Shaping a minibinder against ribosomal protein uL5

The surface that the binder covered on our target, large ribosomal subunit protein uL5, consisted of exposed strands and the loops beside them. One loop was rich in glycine, while another mixed hydrophobic side chains with positively charged ones.

The target sequence: MTQRLKTLYQETILPKLQEEFGYKNIHQVPKLTKVTVNRGLGEASQNAKALESSLTELATITGQKPVVTRARKAIAGFKIREGMPVGVMVTLRSERMYAFLDRLINLALPRIRDFRGISPNSFDGRGNYSLGIREQLIFPEIDYDTIDQIRGMDVSIITSAQTDEEGRALLKALGMPFRS

The starting binder, 64 residues long: GPEPYLDEGEEKFLEEFLQFLKDEYGLSDETLEIIRRFLRRHNFTEMVELMEDIAEIAEAIRNQ

Here is the predicted structure of the unmutated complex.
């Protein structure tokens, strides 16, 4: 069974964007490429529980096992060492990407306290969007009684759009709740 | 916003790095503030990568 948002994109959003922007070639129509979910952990090397909890939480939220991100090289005289854990990250594509975005948009974001919408201006100039989440608890998959600490994460949505206007149109059509 | 979320531990990590640059390379408080503002524009994973690069540059300059 194809994920709901993927079906929506193929059947409705793609033709809408083609008409709206006048693309001559269907391959020019913006699409989602990948979504990354990242959590930085400054204490990862000294707090194995923080690292383990974060791996578990991202796996629960995304349905995919995350990886530990690590420092590339040491800094002599400072506490950074080659291979030192600095966070956790997961990259989502295809079905898992659409499933995660569907839950983010329709279940998690509405749970933010006093939610007034996400910024329409957090694009990078090339149609990619970044969103900071302050509390993992906005995801219904996370049980308040099982967490060790409230922690946030960063969600990056990578698209094939070439401009922010095109990227915003794509994400708005997918249901992203941009504030006016 | 333009500034990713950093928790208290990550904020402390950033301040420790800036103190390290001051102690090891003698950077002015003005220069350290510029570096702080630059690093704060990145998530923690990216910030660590940039710290590696900044330390490399500082070491190269000291060795000239």
């Amino acid at each position: 069974m194809t994920q709901r948002l993927k079906t929506l994109y193929q059947e409705t959003i793609l033709p809408k964007l083609q008409e709206e922007f006048g693309y001559k070639n269907i391959h020019q129509v913006p699409k989602l490429t990948k979504v990354t979910v990242n959590r930085g952990l400054g204490e990862a090397s000294q707090n194995a529980k923080a690292l383990e909890s974060s791996l578990t939480e991202l796996a629960t939220i995304t349905g995919q096992k995350p990886v530990v991100t690590r420092a590339r090289k040491a800094i002599a005289g400072f506490k950074i060492r080659e291979g030192m854990p600095v966070g956790v990250m997961v990259t989502l594509r295809s079905e898992r990407m659409y499933a995660f975005l569907d839950r983010l948009i329709n279940l998690a974001l509405p749970r933010i306290r006093d939610f007034r919408g996400i910024s329409p201006n957090s694009f990078d100039g090339r149609g990619n969007y970044s969103l900071g989440i302050r509390e993992q608890l906005i995801f219904p998959e996370i049980d308040y009684d099982t967490i060790d600490q409230i922690r946030g994460m960063d969600v990056s949505i990578i698209t094939s759009a070439q401009t922010d206007e095109e990227g915003r149109a794509l994400l708005k059509a997918l249901g992203m709740p941009f504030r006016s | 916003g333009p500034e990713p979320y950093l928790d208290e531990g990550e904020e402390k990590f950033l301040e420790e790095f800036l103190q390290f640059l001051k102690d090891e390379y003698g950077l002015s408080d003005e220069t350290l503030e510029i570096i702080r503002r630059f690093l704060r524009r990145h998530n923690f994973t990216e910030m660590v990568e940039l710290m590696e690069d900044i330390a490399e540059i500082a070491e190269a300059i000291r060795n000239q």

All the structures and effects on binding here came from a prediction model, and none from a laboratory test.

At the start, the binder's first helix laid F13, F17 and F20 against the target's F78. Its third helix ran past the target's V86, I80 and I75 and presented acidic side chains to R72 and K73, while its N-terminal tail lay near the target's G152. At each step, a script made one or two changes to the best binder so far, which I will call the working design.

We began with E52→Y + E56→W, and predicted binding suffered. In the third helix, E52 had formed a salt bridge with the target's R72 and a hydrogen bond to its backbone, while E56 had paired with K73. The tyrosine only rested against K73 and I75, the tryptophan found no stable partner, and the binder's D53 lost its bridge to K73. Removing so much charge pairing beside a basic loop may have been the cost. We kept the starting design.

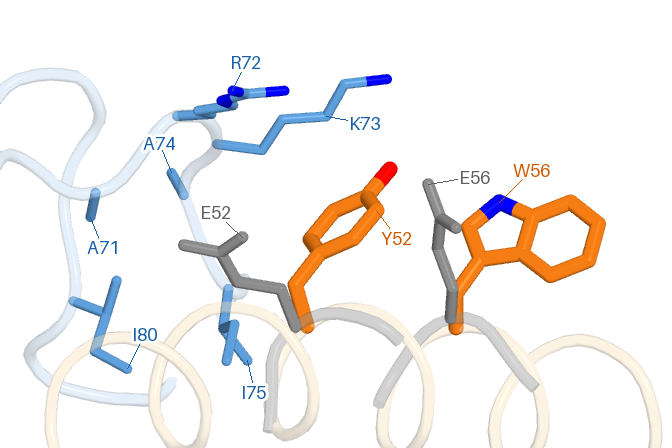
E52→Y + E56→W beside the target's R72, K73 and I75, with old side chains in gray, new ones in orange and target residues in blue. Dashes in these pictures mark polar contacts in a single prediction; the text counts only contacts that most of the models share.

In this model, F20→A + E52→D appeared to leave the binder far worse at binding the target. F20 had covered the target's I75, G77 and F78, and E52 had reached R72. Afterwards, the model could not place the binder reliably, so there were no new contacts to read. Alanine removes an entire ring and aspartate shortens an acid's reach, and either could have mattered. Both were dropped.

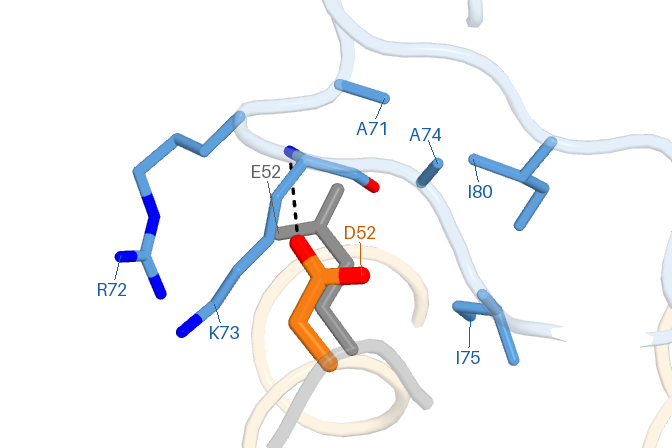
E52→D near the target's R72, K73 and I75.

The predicted affinity with E10→P + T45→A roughly equalled that of the working design, which stayed in place. In the first helix, proline still touched the target's G40 but gave up the glutamate's contact and backbone hydrogen bond with L41. In the third, alanine stayed against T69 but could not bond to N38. The binder's D7 gained a hydrogen bond to the backbone of the target's G152, perhaps offsetting those losses.

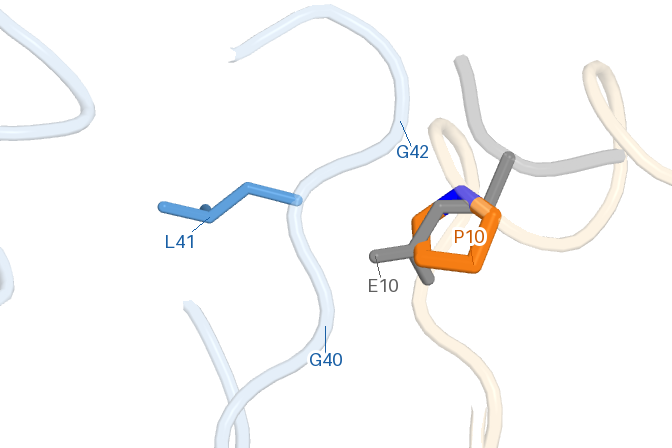
E10→P beside the target's G40, L41 and G42.

As for F17→L + V48→I, the binder was predicted to bind far worse, and the pair was discarded. F17 had leaned on the target's F78, and V48 on V86, but the variant had no trustworthy bound position. Although both changes preserved hydrophobic character, one removed an aromatic ring and the other added bulk. I suspect that shape mattered here, without knowing at which position.

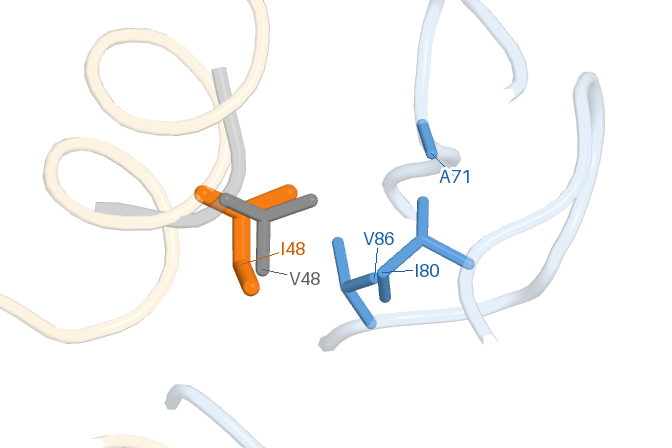
V48→I among the target's A71, I80 and V86.

For Y5→I + F20→L, the model pointed to impaired binding. The tail's tyrosine had lain on the target's G152, whereas isoleucine merely grazed D154. Leucine at 20 retained G77 and F78 but no longer reached I75. Elsewhere, the binder's F17 picked up I75, while its F13 and M51 lost the target's M84 and I80, respectively. The smaller side chains may have fitted less snugly, and neither was kept.

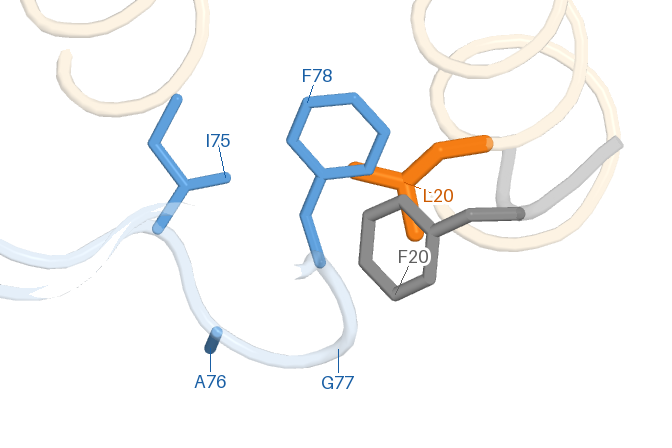
F20→L against the target's I75, G77 and F78.

With F17→M + A55→Q, predicted binding suffered badly. F17 had touched the target's F78, and A55, in the third helix, had sat against I75. No dependable complex emerged, so the cause remained open: flexible methionine might have been a poor substitute for a ring, or glutamine too large and polar beside an isoleucine. The starting design remained our working design.

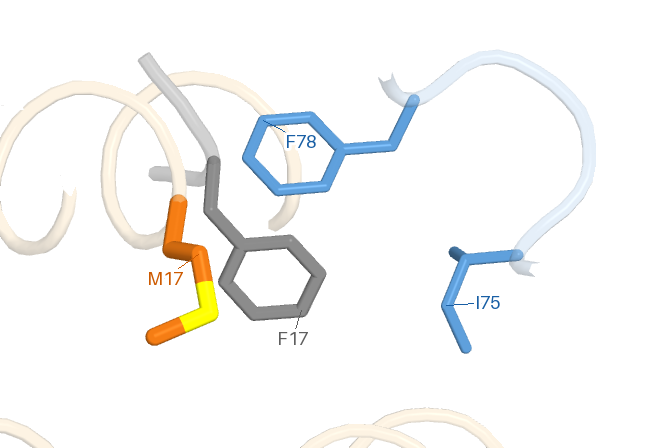
F17→M near the target's I75 and F78.

In the model, P4→F made the binder better at binding the target. The proline in the tail had only brushed the target's D154, but phenylalanine packed against both S130 and D154 on the exposed strands. Next door, the binder's E3 gained hydrogen bonds to S122 and, through the backbone, to S130. This change came alone, so it earned the credit. The ring probably covered more surface, and losing proline may have let the tail settle. This became the working design.

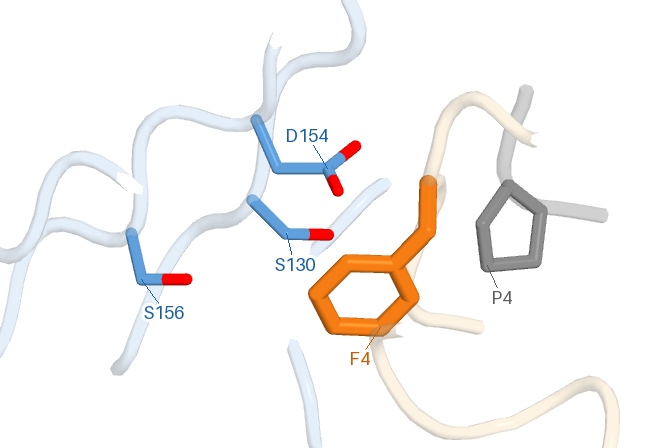
P4→F beside the target's S130, D154 and S156.

The computed affinity with E10→D + E49→Q exceeded that of the working design, so both changes were carried forward. E10 had been hydrogen-bonding to the backbone of the target's G40 and L41, and the shorter aspartate bonded to that of G42 instead. In the third helix, glutamine at 49 stayed against R72 but surrendered the salt bridge. These contacts did not readily explain the gain or reveal which change produced it.

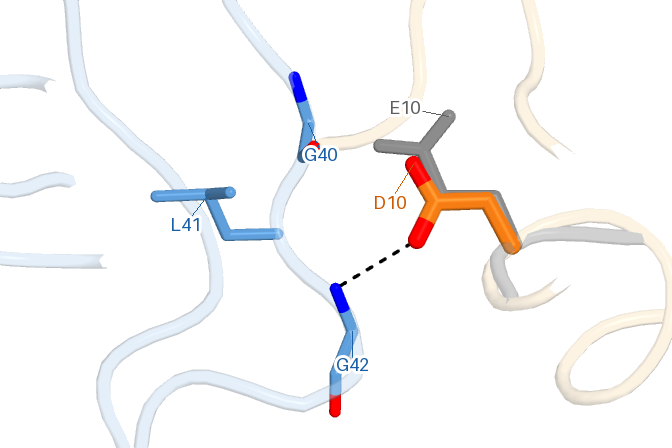
E10→D beside the target's G40, L41 and G42.

As for E3→R + Y5→W, the binder ended up with weaker predicted binding. Arginine touched the target's S122 but lacked the glutamate's hydrogen bonds to S122 and S130. Tryptophan preserved most of the tyrosine's contacts, including a backbone hydrogen bond to D154, but lost I133. The binder's G1 and P2 also let go of the target's N121 and D124, suggesting a loosened tail. We set the pair aside.

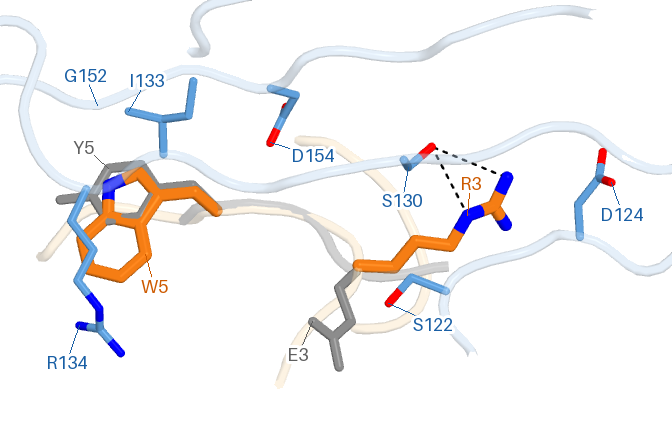
E3→R + Y5→W near the target's S122, S130, I133, R134 and D154.

The model's verdict on F20→Y + E52→W was essentially unaltered binding. Tyrosine preserved the packing at 20 and added a hydrogen bond to the backbone of the target's A76. Tryptophan left A71 and R72, stayed on K73 and I75, and bonded to the backbone of A74. The binder's Q49 gained bonds to the target's backbone, while its D53 and E56 lost their bridges to K73. Gains and losses may have cancelled, and the working design stood.

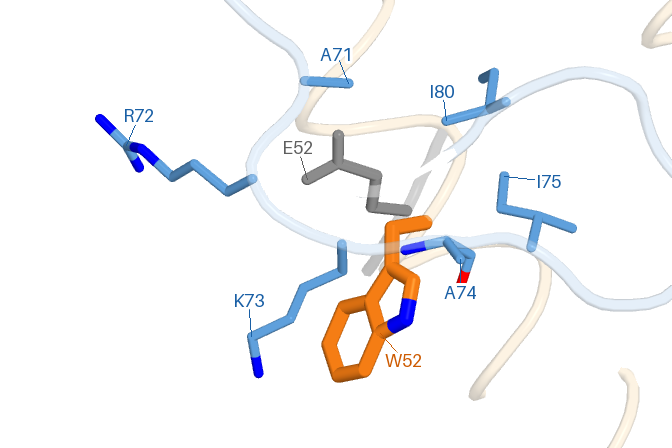
E52→W beside the target's R72, K73, A74 and I75.

With F20→Y alone, predicted binding was about the same, and the change was not adopted. The ring again covered the target's I75, G77 and F78, and its hydroxyl could bond to the backbone of A76. Such a bond often just replaces one to water, which might explain the lack of benefit. The result also implied that tryptophan at 52 had been roughly neutral.

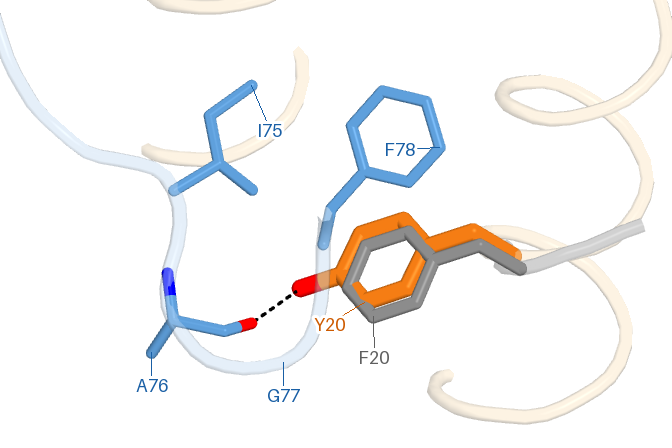
F20→Y against the target's I75, A76, G77 and F78.

In this model, T45→A by itself appeared to leave the binder no better or worse at binding. Threonine had hydrogen-bonded to the target's N38 and T69, whereas alanine kept only the packing on T69. As in the earlier pairing with proline at 10, the hydroxyl seemed dispensable. With nothing gained, threonine stayed.

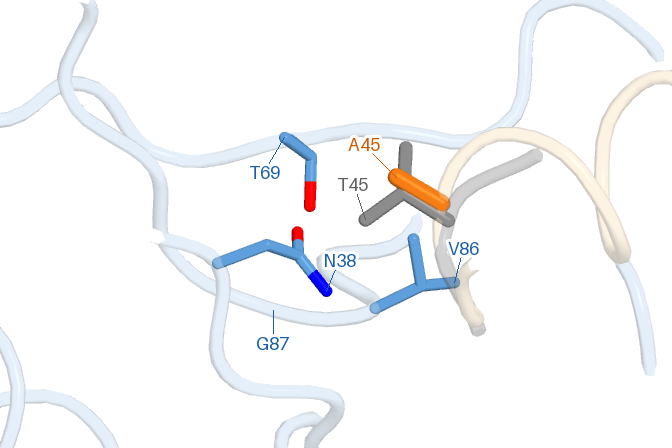
T45→A near the target's N38, T69 and V86.

The expected affinity with G1→L + F13→L about matched that of the working design. At the tail's tip, leucine kept the backbone hydrogen bond to the target's N121 and added one to F123. Leucine at 13 held F78 and K79 but lost G42, I80 and M84. A better-attached tail might have balanced the thinner packing, or both changes might have mattered little. Neither went forward.

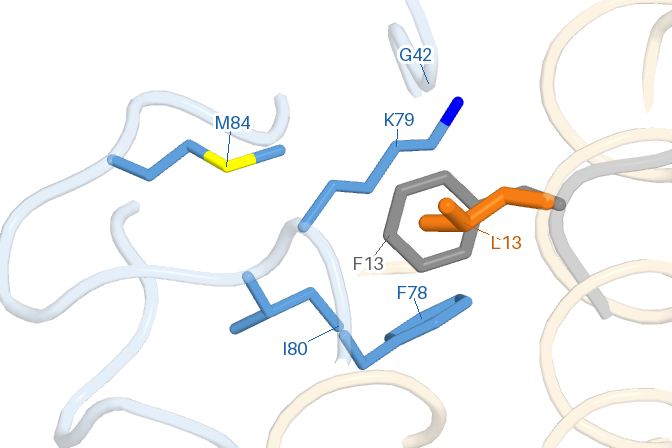
F13→L among the target's G42, F78, K79, I80 and M84.

As for G1→L + E16→R, the binder was predicted to bind worse, and we kept neither. Leucine made the same backbone bonds as in the previous step. In the first helix, arginine still touched the target's F78, but it put a positive charge beside K79, where glutamate had formed a salt bridge. Repulsion was the likeliest explanation, although the arginine was never tested alone.

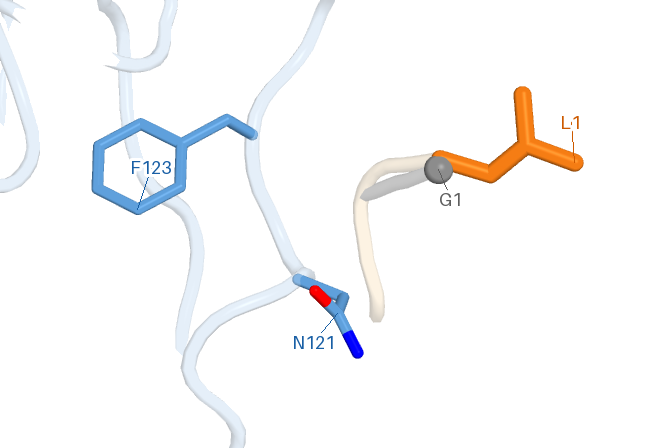
G1→L beside the target's N121 and F123.

For Y5→N + D53→Q, the model returned much the same binding, and the working design was retained. Asparagine lost the target's R134 but kept G132, I133, G152 and the backbone bond to D154. Glutamine at 53 gave up the bridge to K73 and found no lasting replacement. The binder's D7 and D10 gained bonds to the target's backbone. Position 5 apparently could do without a ring, at least in this combination.

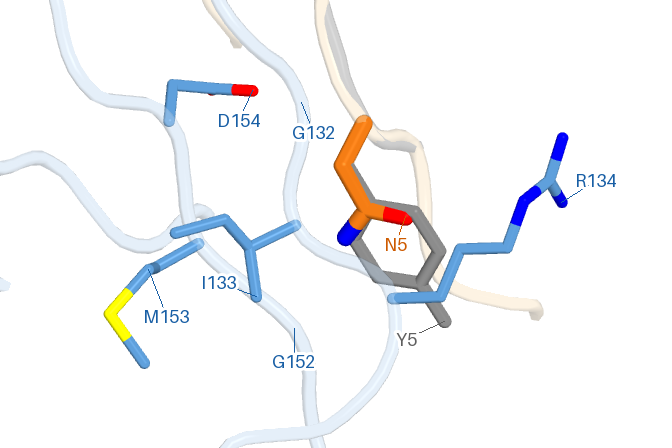
Y5→N near the target's G132, I133, R134, G152 and D154.

With D10→L + E52→I, predicted binding improved. Leucine exchanged the aspartate's hydrogen bond to the target's G42 for packing on G40 and L41. Isoleucine lost the bond to the backbone of R72, but kept touching A71, R72, K73 and I75 and reached I80 as well. The binder's Q49 gained bonds to the backbone of R70 and R72, though its D53 lost the bridge to K73. Hydrophobic side chains are cheaper to bury than acids, which plausibly helped, but neither change was isolated. Both entered the working design.

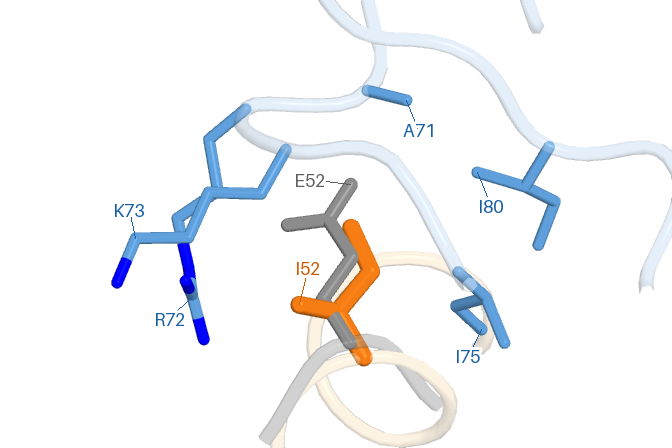
E52→I among the target's A71, R72, K73, I75 and I80.

In the model, E16→D left binding about where it had been. Aspartate preserved the contact with the target's F78 and the salt bridge to K79, and also packed against that lysine. Set beside the arginine result, this suggested that charge mattered more than length here. Glutamate stayed.

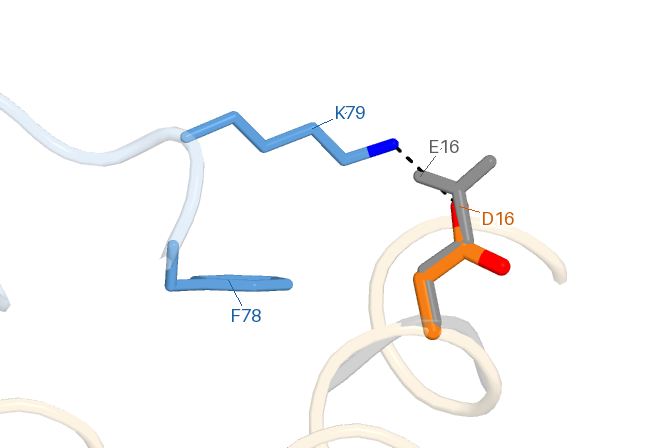
E16→D beside the target's F78 and K79.

The best design overall therefore carried P4→F + E10→L + E49→Q + E52→I. It was predicted to bind far better than the start, with a confidently modelled interface.

Its sequence: GPEFYLDEGLEKFLEEFLQFLKDEYGLSDETLEIIRRFLRRHNFTEMVQLMIDIAEIAEAIRNQ

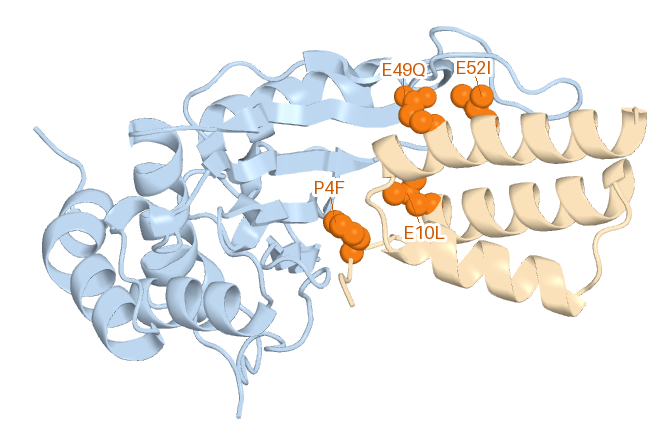
The whole final complex, with the target in pale blue, the binder in pale orange and the side chains that differ from the start as orange spheres.

So what did this target want? The predictions favored hydrophobic cover over its I75, F78, I80 and V86, supplied by the binder's F13, F17, F20, V48, M51, I52 and A55. Position 20 accepted phenylalanine or tyrosine, and 13 tolerated leucine in one pairing. Variants that shrank 20, or replaced F17 while enlarging 48 or 55, fared worse, often far worse. Those changes came in pairs, so I would avoid them without blaming any one residue.

The predictions also favored phenylalanine at binder position 4, against the target's S130 and D154, with the tail's backbone bonded along the target. Leucine at 10, on the target's G40 and L41, did well together with isoleucine at 52. Variants with isoleucine at 5, or tryptophan there plus arginine at 3, did poorly.

Finally, the predictions favored an acid at binder position 16, facing the target's K79, and argued against a positive charge there or aromatics at both 52 and 56. The best design kept D53 and E56 paired with the target's R72 and K73, and used neutral glutamine at 49 to reach the target's backbone. Yet the bonds made by T45 and several individual salt bridges could go without a net loss, so adding polar contacts was no sure route to better predicted binding.